The starting design is a 78-residue helical minibinder, rich in lysine and glutamate, with no reliably predicted position on its target. That target is a type IV pilin protein from Alkalimarinus sediminis.

Target sequence: MAYPSYTSHVNKTYRADAQADLLAAAQAAERFYTANFTYSGFSLGTAATDEYVNWSPSDGSSAKKRYTLTVVTATANTYTLRAIPTGGQTGDGAIEVDADGSRRWNPANDSTAAAGQTYW

Starting design: DMEKIYKKFVKKLRKVMKMKKSPEEKKKILHELKVRAKEELVKEFKKKGMKKELKKEVVKYLEKLLREYRKFRRKLVQ

The predicted pose of the binder on its target:
């Protein structure tokens, strides 16, 4: 068993924050659906019409973000949300959550977790 | 009627879990069932005139439906 480094521990902490923020964004998507009866048009950002912020950790400033949250797709009946690592988190791999309940992480790819190694 | 839609949905979820199909095929079927049940609930709400007092009930059933869907979906990844 290897002793985790300080950098590995910090990355894991921010990844856990991003996972929680993605789940919150997914809950916002479900609220959007109950109001609109579609996911089409669901959006993330800082505008009044956005349903959740587009950064993580969400309780910090966007200037200090470690992830950018994005809507990869949102249709009448499905969506995919992705957290892309930025700044000091770069290289940690993208995280995704789908409407079908899939929760993926690909530590080898910052751009997509479509072939993710781990389900969280 | 909304209760009937919900109970029918849950029964179908249980049937999918017993099918001789791959986990990936089951995931697809569970999602399709969720989509159809959501559509049925919305259609029932619209059929009853989209009254404000009924919106709370529709939201309740949409939340119950999602909770059950997630419960069965989680079993496929374990």
């Amino acid at each position: 068993m290897a002793y985790p480094s300080y950098t590995s521990h910090v990355n894991k902490t921010y990844r856990a924050d991003a996972q929680a923020d993605l789940l919150a964004a997914a809950q916002a998507a479900e609220r959007f659906y109950t109001a609109n009866f579609t996911y089409s048009g669901f959006s993330l950002g800082t505008a009044a019409t956005d349903e959740y912020v587009n950064w993580s950790p969400s309780d910090g400033s966007s200037a200090k973000k470690r992830y950018t949250l994005t809507v990869v797709t949102a249709t009448a009946n499905t969506y995919t949300l992705r957290a892309i690592p930025t700044g000091g988190q770069t290289g940690d791999g993208a995280i995704e959550v789908d409407a079908d309940g899939s929760r993926r992480w690909n530590p080898a790819n910052d751009s997509t977790a479509a072939a993710g190694q781990t389900y969280w | 009627d909304m209760e009937k839609i919900y109970k029918k949905f849950v029964k179908k979820l249980r049937k999918v879990m017993k099918m001789k199909k791959s986990p990936e095929e089951k995931k697809k079927i569970l999602h399709e069932l969720k989509v159809r049940a959501k559509e049925e609930l919305v259609k029932e709400f619209k059929k009853k005139g989209m009254k404000k007092e009924l919106k709370k009930e529709v939201v309740k059933y949409l939340e119950k439906l999602l909770r059950e869907y997630r419960k069965f979906r989680r079993k496929l990844v374990q």

None of these binders has been made or tested, and all structures and outcomes are computed. Each candidate is built from the best design so far and compared with it.

## Candidate 1: H31D

The change H31D puts an acid in the binder's second helix, where the histidine has no contacts that can be assigned with confidence. The candidate ranks worse and is dropped. Its placement is also uncertain, so no specific interaction explains the result.

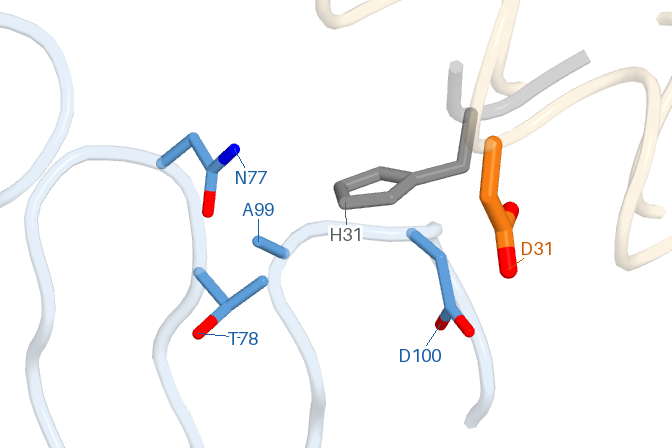
H31D near the target's N77, T78, A99 and D100, with the old side chain in gray, the new one in orange and target residues in blue. Here and below, any dashes link polar atoms that lie close in one sampled model; the text goes by what most predictions agree on, which may be fewer bonds.

## Candidate 2: K38R

K38R exchanges one positive side chain for another in the second helix, where the lysine has no established partner. This candidate ranks far better and becomes the best design so far.

The binder now has a defined position. Its R38 forms a salt bridge with the target's E30, lies against the target's Y33 and hydrogen-bonds to the target's Y39. Arginine's flat guanidinium group can donate hydrogen bonds in several directions and rest against aromatic rings, which probably lets it engage these neighbors together.

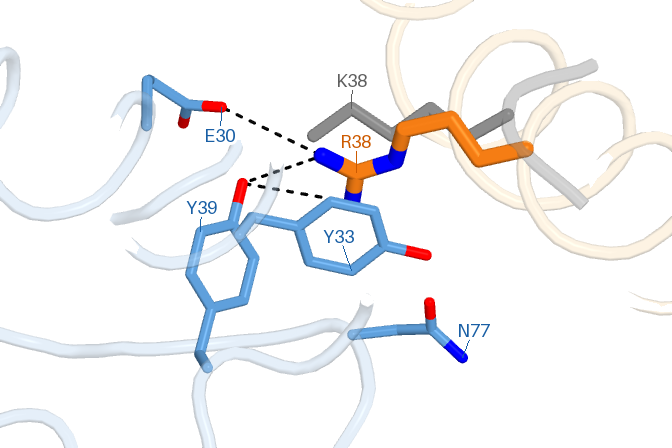
K38R with the target's E30, Y33, Y39 and N77.

## Candidate 3: K34Y

One helical turn away, K34Y replaces a lysine that also forms a salt bridge with the target's E30. The change is computed to be strongly unfavorable and is not kept. The tyrosine hydrogen-bonds to that glutamate, and the binder's R38 gains a hydrogen bond to the target's N77. In this setting, neutral hydrogen bonds seem a poor substitute for the charge pair.

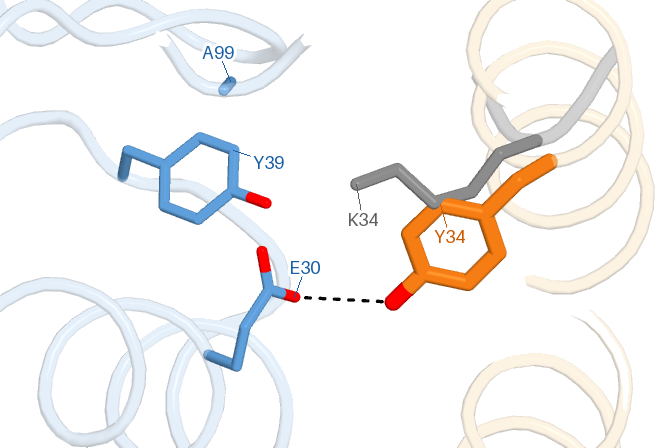
K34Y with the target's E30, Y39 and A99.

## Candidate 4: R38Y+V58L+R73K

R38Y+V58L+R73K alters the arginine that engages the target's E30, Y33 and Y39, along with two residues of the third helix. There, the binder's V58 rests on the target's F37, and its R73 grazes the target's D100 and G101.

The candidate ranks far lower and is discarded. It no longer has a dependable placement. Removing the arginine that first settled the binder is the likeliest cause, although the three changes are not separated.

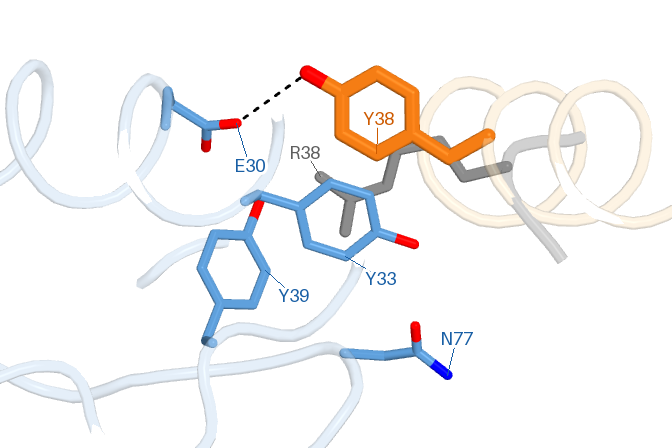
R38Y with the target's E30, Y33, Y39 and N77.

## Candidate 5: H31F

H31F changes a histidine that now lies against the target's loop residues A99 and D100. Predicted affinity is higher, and the change is carried forward. Phenylalanine retains those contacts and extends to the target's T78. A larger, nonpolar ring probably covers this patch more fully, at less cost in shedding water.

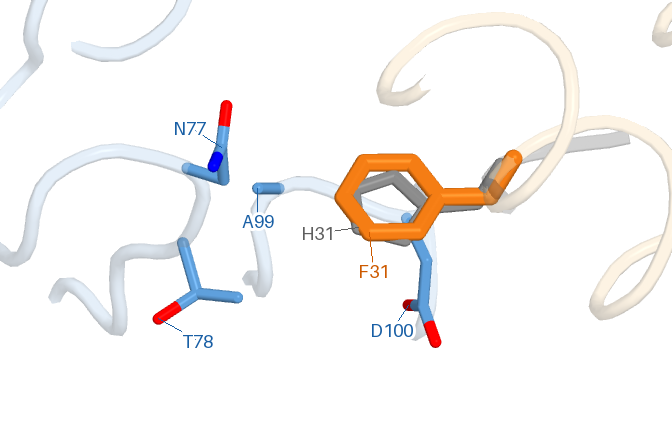
H31F with the target's N77, T78, A99 and D100.

## Candidate 6: R73Y

R73Y replaces an arginine that hydrogen-bonds to the backbone of the target's D100 and G101 and leans on that glycine. The candidate ranks better and is the new best design so far. Tyrosine keeps a hydrogen bond to the backbone of the target's G101 but adds no partner, so the contacts do not explain the gain.

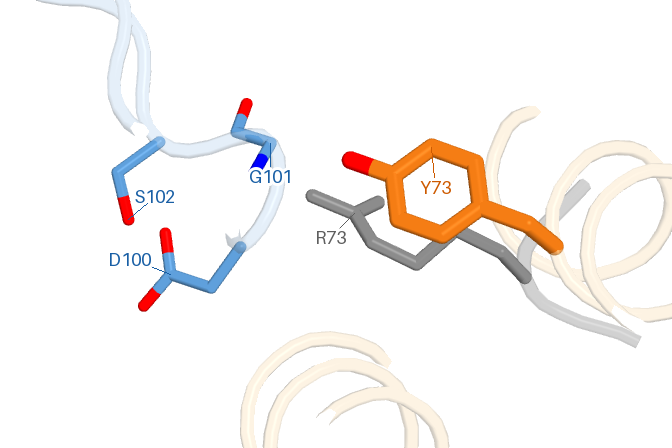
R73Y with the target's D100, G101 and S102.

## Candidate 7: V42I+K55R+L66R

In V42I+K55R+L66R, the original valine and lysine both touch the target's F37, and the lysine also hydrogen-bonds to the backbone of the target's A35. The leucine lies against the target's E30. The ranking is about the same, and the changes are not adopted.

The binder's I42 additionally reaches the target's Y33, its R55 repeats the lysine's contacts, and its R66 adds a hydrogen bond to the target's Q27. Elsewhere, the binder's Y69 engages the target's D100, while its K34 loses the salt bridge to the target's E30. Gains and losses may cancel.

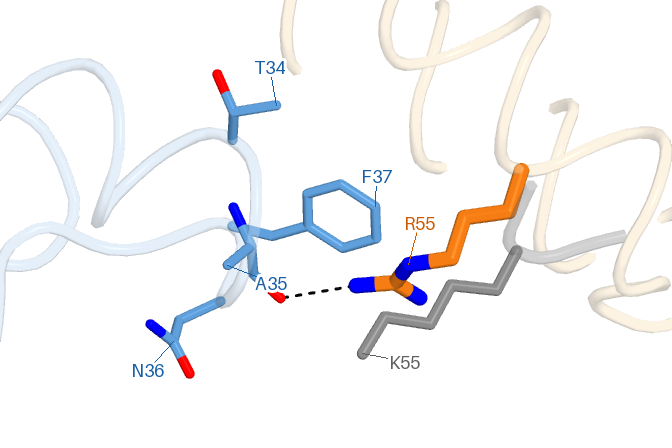
K55R with the target's T34, A35, N36 and F37.

## Candidate 8: V58L+L62P+L66Q

V58L+L62P+L66Q alters one face of the third helix. The binder's V58 meets the target's F37, its L62 spans the target's T34 and F37, and its L66 touches the target's E30. Predicted affinity is much lower, and none of the changes is kept.

The new residues retain most of these partners, but the proline no longer reaches the target's T34. Proline also lacks the backbone hydrogen that a helix needs, making it the main suspect, though it is not tried alone.

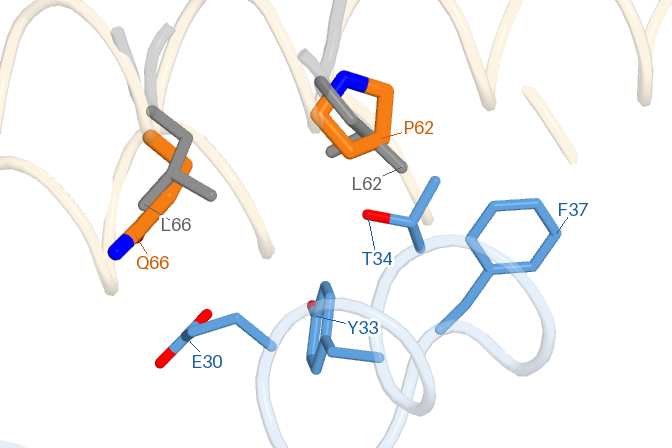
L62P and L66Q with the target's E30, Y33, T34 and F37.

## Candidate 9: K55R

K55R alone replaces the lysine that touches the target's F37 and hydrogen-bonds to the backbone of the target's A35. The ranking is essentially unchanged, so lysine stays. Arginine makes the same contacts, suggesting that either long, basic side chain can serve here.

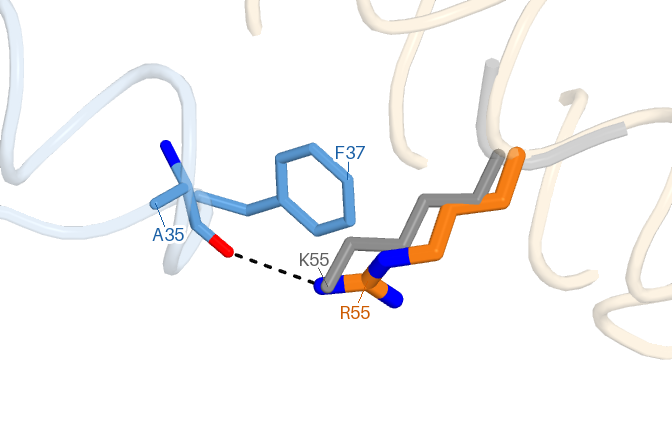
K55R with the target's A35 and F37.

## Candidate 10: L66F

L66F puts an aromatic ring in place of the leucine resting against the target's E30. The result ranks far worse and is set aside. Phenylalanine still touches the glutamate, but the binder's R38 no longer lies against the target's Y39, and its K55 leaves the target's F37. The rigid ring may disturb how the two helices sit, while offering the acid no charge partner.

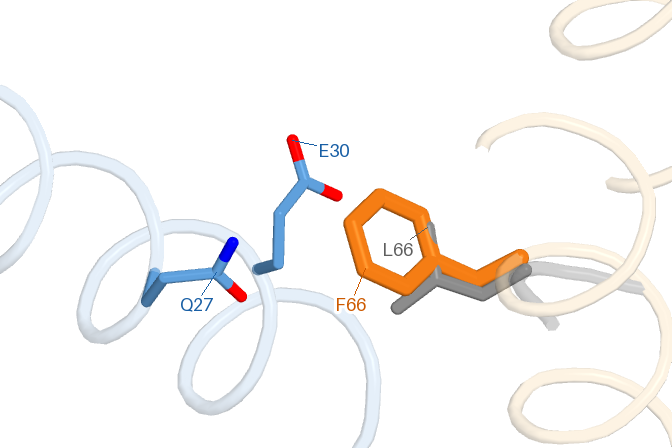
L66F with the target's Q27 and E30.

## Candidate 11: R70S

R70S shortens a third-helix arginine that only brushes the target's Q27 and E30. Predicted affinity hardly moves, and the arginine is retained. Serine makes no lasting contact with the target, so this position appears to contribute little.

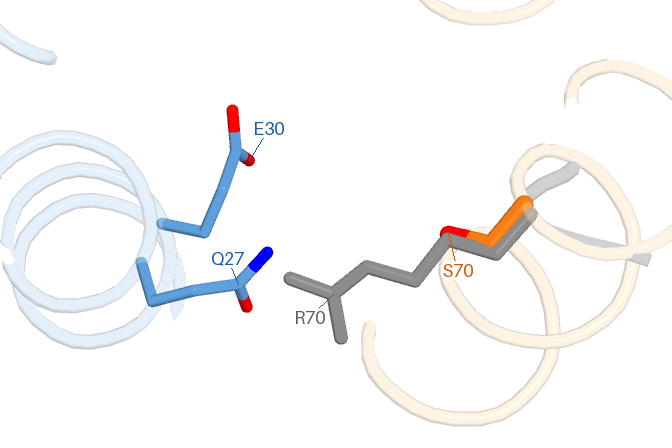
R70S with the target's Q27 and E30.

## Candidate 12: R38K

R38K restores lysine where the arginine pairs with the target's E30, lies against the target's Y33 and Y39, and hydrogen-bonds to the latter. The change is computed to be highly unfavorable and is rejected.

Lysine keeps the contact with the target's Y33 and the hydrogen bond, but neither it nor the binder's K34 now forms a salt bridge with the target's E30. New contacts from the third helix do not compensate. Positive charge alone is apparently insufficient: arginine's reach and shape seem to matter.

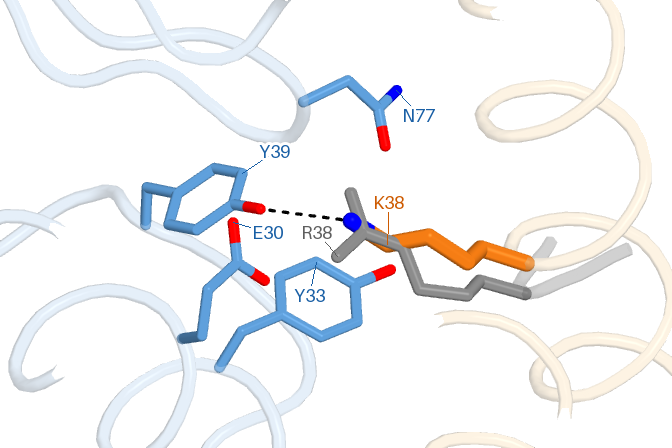
R38K with the target's E30, Y33, Y39 and N77.

## Candidate 13: E39Q+V58A+Y73R

E39Q+V58A+Y73R touches three parts of the interface. The binder's E39 hydrogen-bonds to the target's N77, its V58 sits on the target's F37, and its Y73 hydrogen-bonds to the backbone of the target's G101. This combination ranks much lower and is not kept.

Glutamine and alanine have only faint contact with their respective partners, while arginine bonds to the backbone of the target's D100. The two weakened contacts plausibly account for the loss, but their shares are unknown.

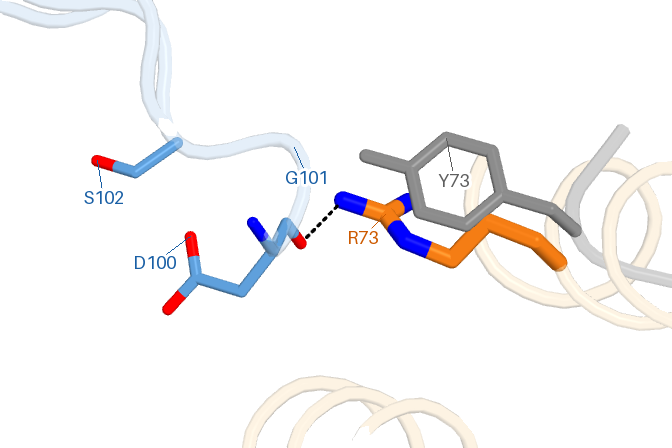
Y73R with the target's D100, G101 and S102.

## Candidate 14: K34Y+K55R+L66R

K34Y+K55R+L66R combines changes seen earlier. The binder's K34 pairs with the target's E30, and its L66 touches the same acid. Its K55 contacts the target's F37 and the backbone of the target's A35. The candidate ranks higher, and all three changes enter the best design so far.

The new tyrosine only skims the target's E30, while the binder's R66 lies against it. The binder's R55 keeps the ring contact and moves its hydrogen bond to the backbone of the target's T34. The binder's L62 gains the target's Y33, and its Y69 engages the target's D100, though its Y73 loses its hydrogen bond to the target's G101.

K34Y alone was strongly unfavorable in an earlier design. Perhaps R66 now replaces the positive charge lost beside the target's E30, although it forms no salt bridge. No single change can take the credit.

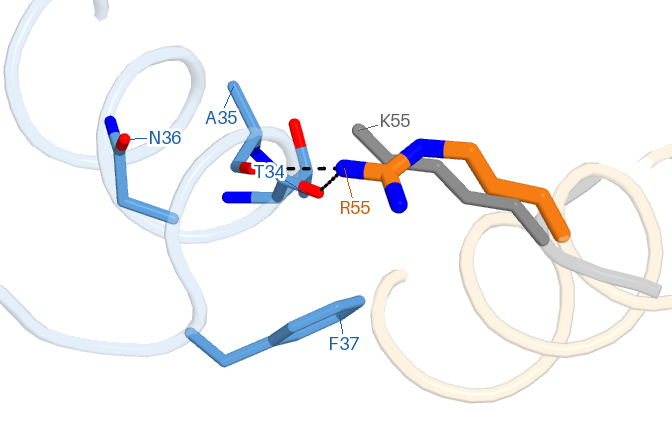
K55R with the target's T34, A35, N36 and F37, the old binder superposed on the new pose.

## Candidate 15: R38P+E39Q+V42T

R38P+E39Q+V42T changes neighbors in the second helix: the arginine engaging the target's E30, Y33 and Y39, the glutamate bonded to the target's N77, and the valine on the target's F37. The candidate ranks far worse and is abandoned.

The binder sits differently. Proline meets the target's Q27, E30 and R31, glutamine hydrogen-bonds to the target's E30, and threonine touches the target's T34. Losing the arginine and putting proline into the helix probably both undermine the earlier arrangement.

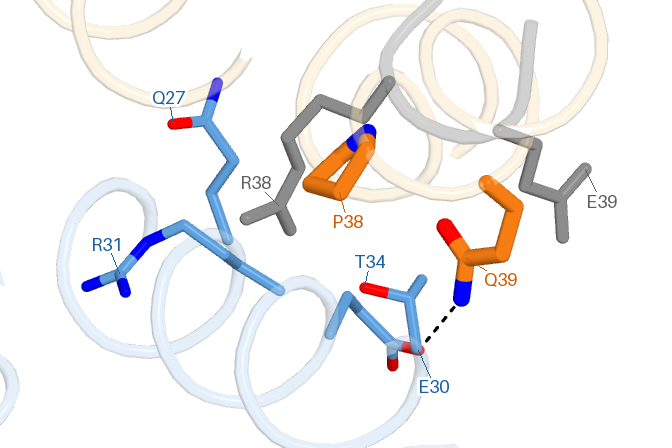
R38P and E39Q with the target's Q27, E30, R31 and T34, the old binder superposed on the new pose.

## Candidate 16: F31H

F31H returns histidine to the position where phenylalanine covers the target's T78, A99 and D100. Predicted affinity is far lower, so phenylalanine stays. Histidine misses the target's T78, and the binder's R55 and L62 lose their contacts with the target's T34. As in candidate 5, the larger nonpolar ring appears to suit this patch, and it may steady the wider interface.

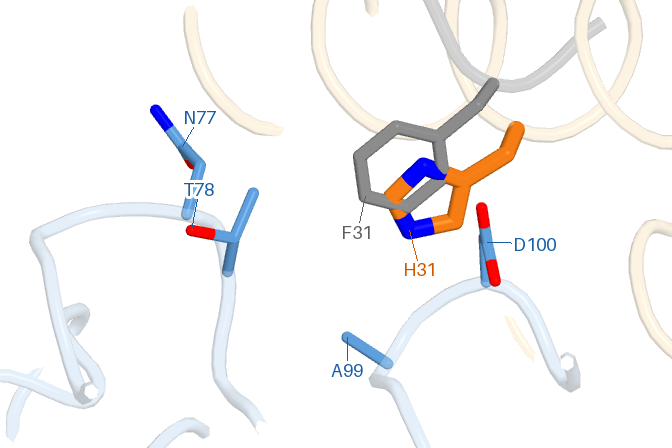
F31H with the target's N77, T78, A99 and D100.

## Candidate 17: Y73R

Y73R replaces a tyrosine that now lies against the target's G101 and hydrogen-bonds to the backbone of the target's S102. The two designs rank about equally, and tyrosine is retained. Arginine also touches the glycine and hydrogen-bonds to the target's S102 and the backbone of its D100. Either residue can evidently engage this stretch, and tyrosine's advantage in candidate 6 seems to depend on the surrounding design.

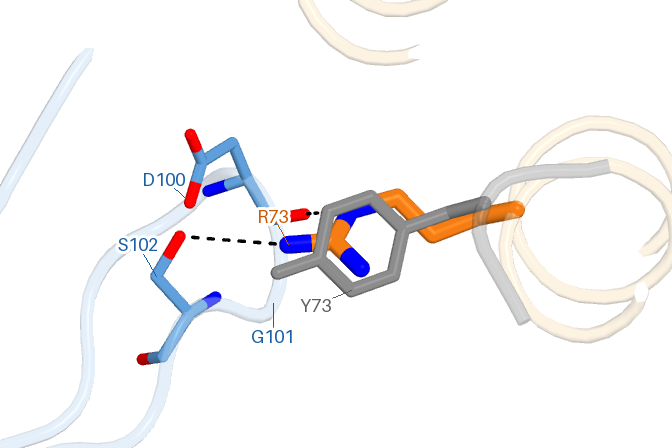
Y73R with the target's D100, G101 and S102.

## Candidate 18: V35L+R66L+Y73L

V35L+R66L+Y73L places leucine at three positions. Beforehand, the valine touches the target's N77, the arginine the target's E30, and the tyrosine the target's G101 and S102. The combination is computed to be very unfavorable and is dropped.

The first two leucines keep their partners, but the binder's L73 only grazes the target's D100 and G101. Although the binder's K27 gains contacts, its R38 loses the salt bridge, and its E39 and R55 lose their hydrogen bonds. This weakened polar network is a likely cause, but it cannot be traced to one change.

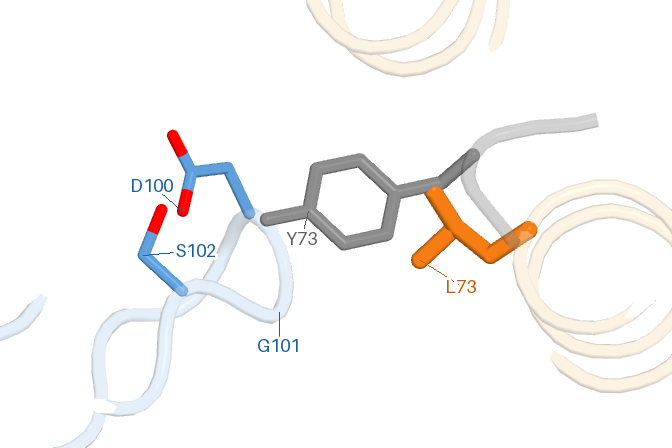
Y73L with the target's D100, G101 and S102.

## Candidate 19: E39Y

E39Y replaces the binder glutamate that hydrogen-bonds to the target's N77. The candidate ranks much worse and is not kept. The tyrosine finds no stable partner, and the binder shifts, losing third-helix contacts with the target's Y33, T34 and F37. The glutamate's hydrogen bond probably helps hold the binder in register, and the ring may also be too bulky here.

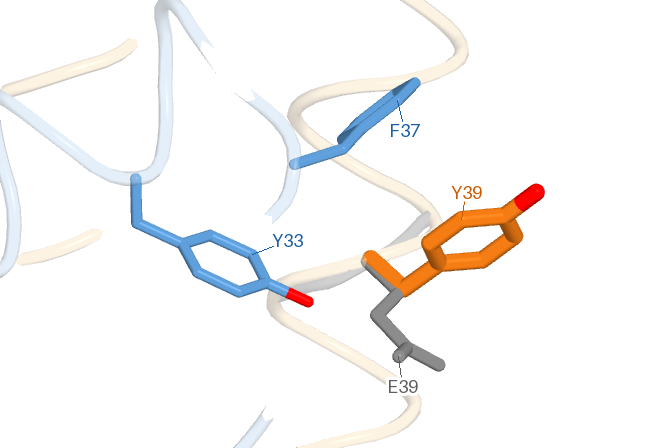
E39Y with the target's Y33 and F37, the old binder superposed on the new pose.

## The best design and what the target favors

The best design overall is candidate 14, which carries H31F+K34Y+K38R+K55R+L66R+R73Y. It ranks far better than the starting design, and its interface is predicted with confidence.

Final design: DMEKIYKKFVKKLRKVMKMKKSPEEKKKILFELYVRAREELVKEFKKKGMKKELRKEVVKYLEKLRREYRKFYRKLVQ

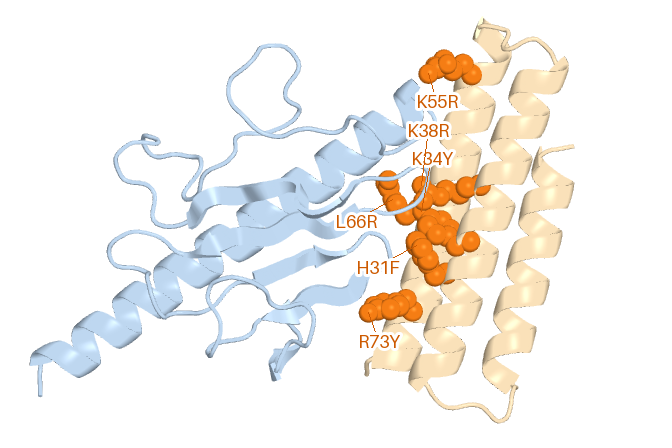
The whole final complex, with the target in pale blue, the binder in pale orange and the side chains that differ from the start as orange spheres.

The predictions favor, above all, arginine at binder position 38, where it joins the target's E30, Y33 and Y39. They also favor phenylalanine at binder position 31, over the target's T78, A99 and D100, and glutamate at binder position 39, bonded to the target's N77 with the binder's V35 alongside.

The binder's V42, F45, V58, V59 and L62 form a nonpolar surface around the target's Y33, T34 and F37, though none is changed in isolation. At its edge, binder position 55 accepts lysine or arginine. The binder's Y69 engages the target's D100, and position 73 suits tyrosine or arginine, both able to hydrogen-bond to the target's backbone nearby. Binder position 70 appears to matter little, and its arginine ends up near the like-charged R103 of the target.

A second positive residue near the target's E30 seems useful, and tyrosine at binder position 34 is favored only in a design that also has R55 and R66. The predictions argue against lysine at binder position 38, histidine or aspartate at 31, tyrosine at 39 and phenylalanine at 66. Proline in the contacting helices also looks best avoided, although it appears only alongside other changes.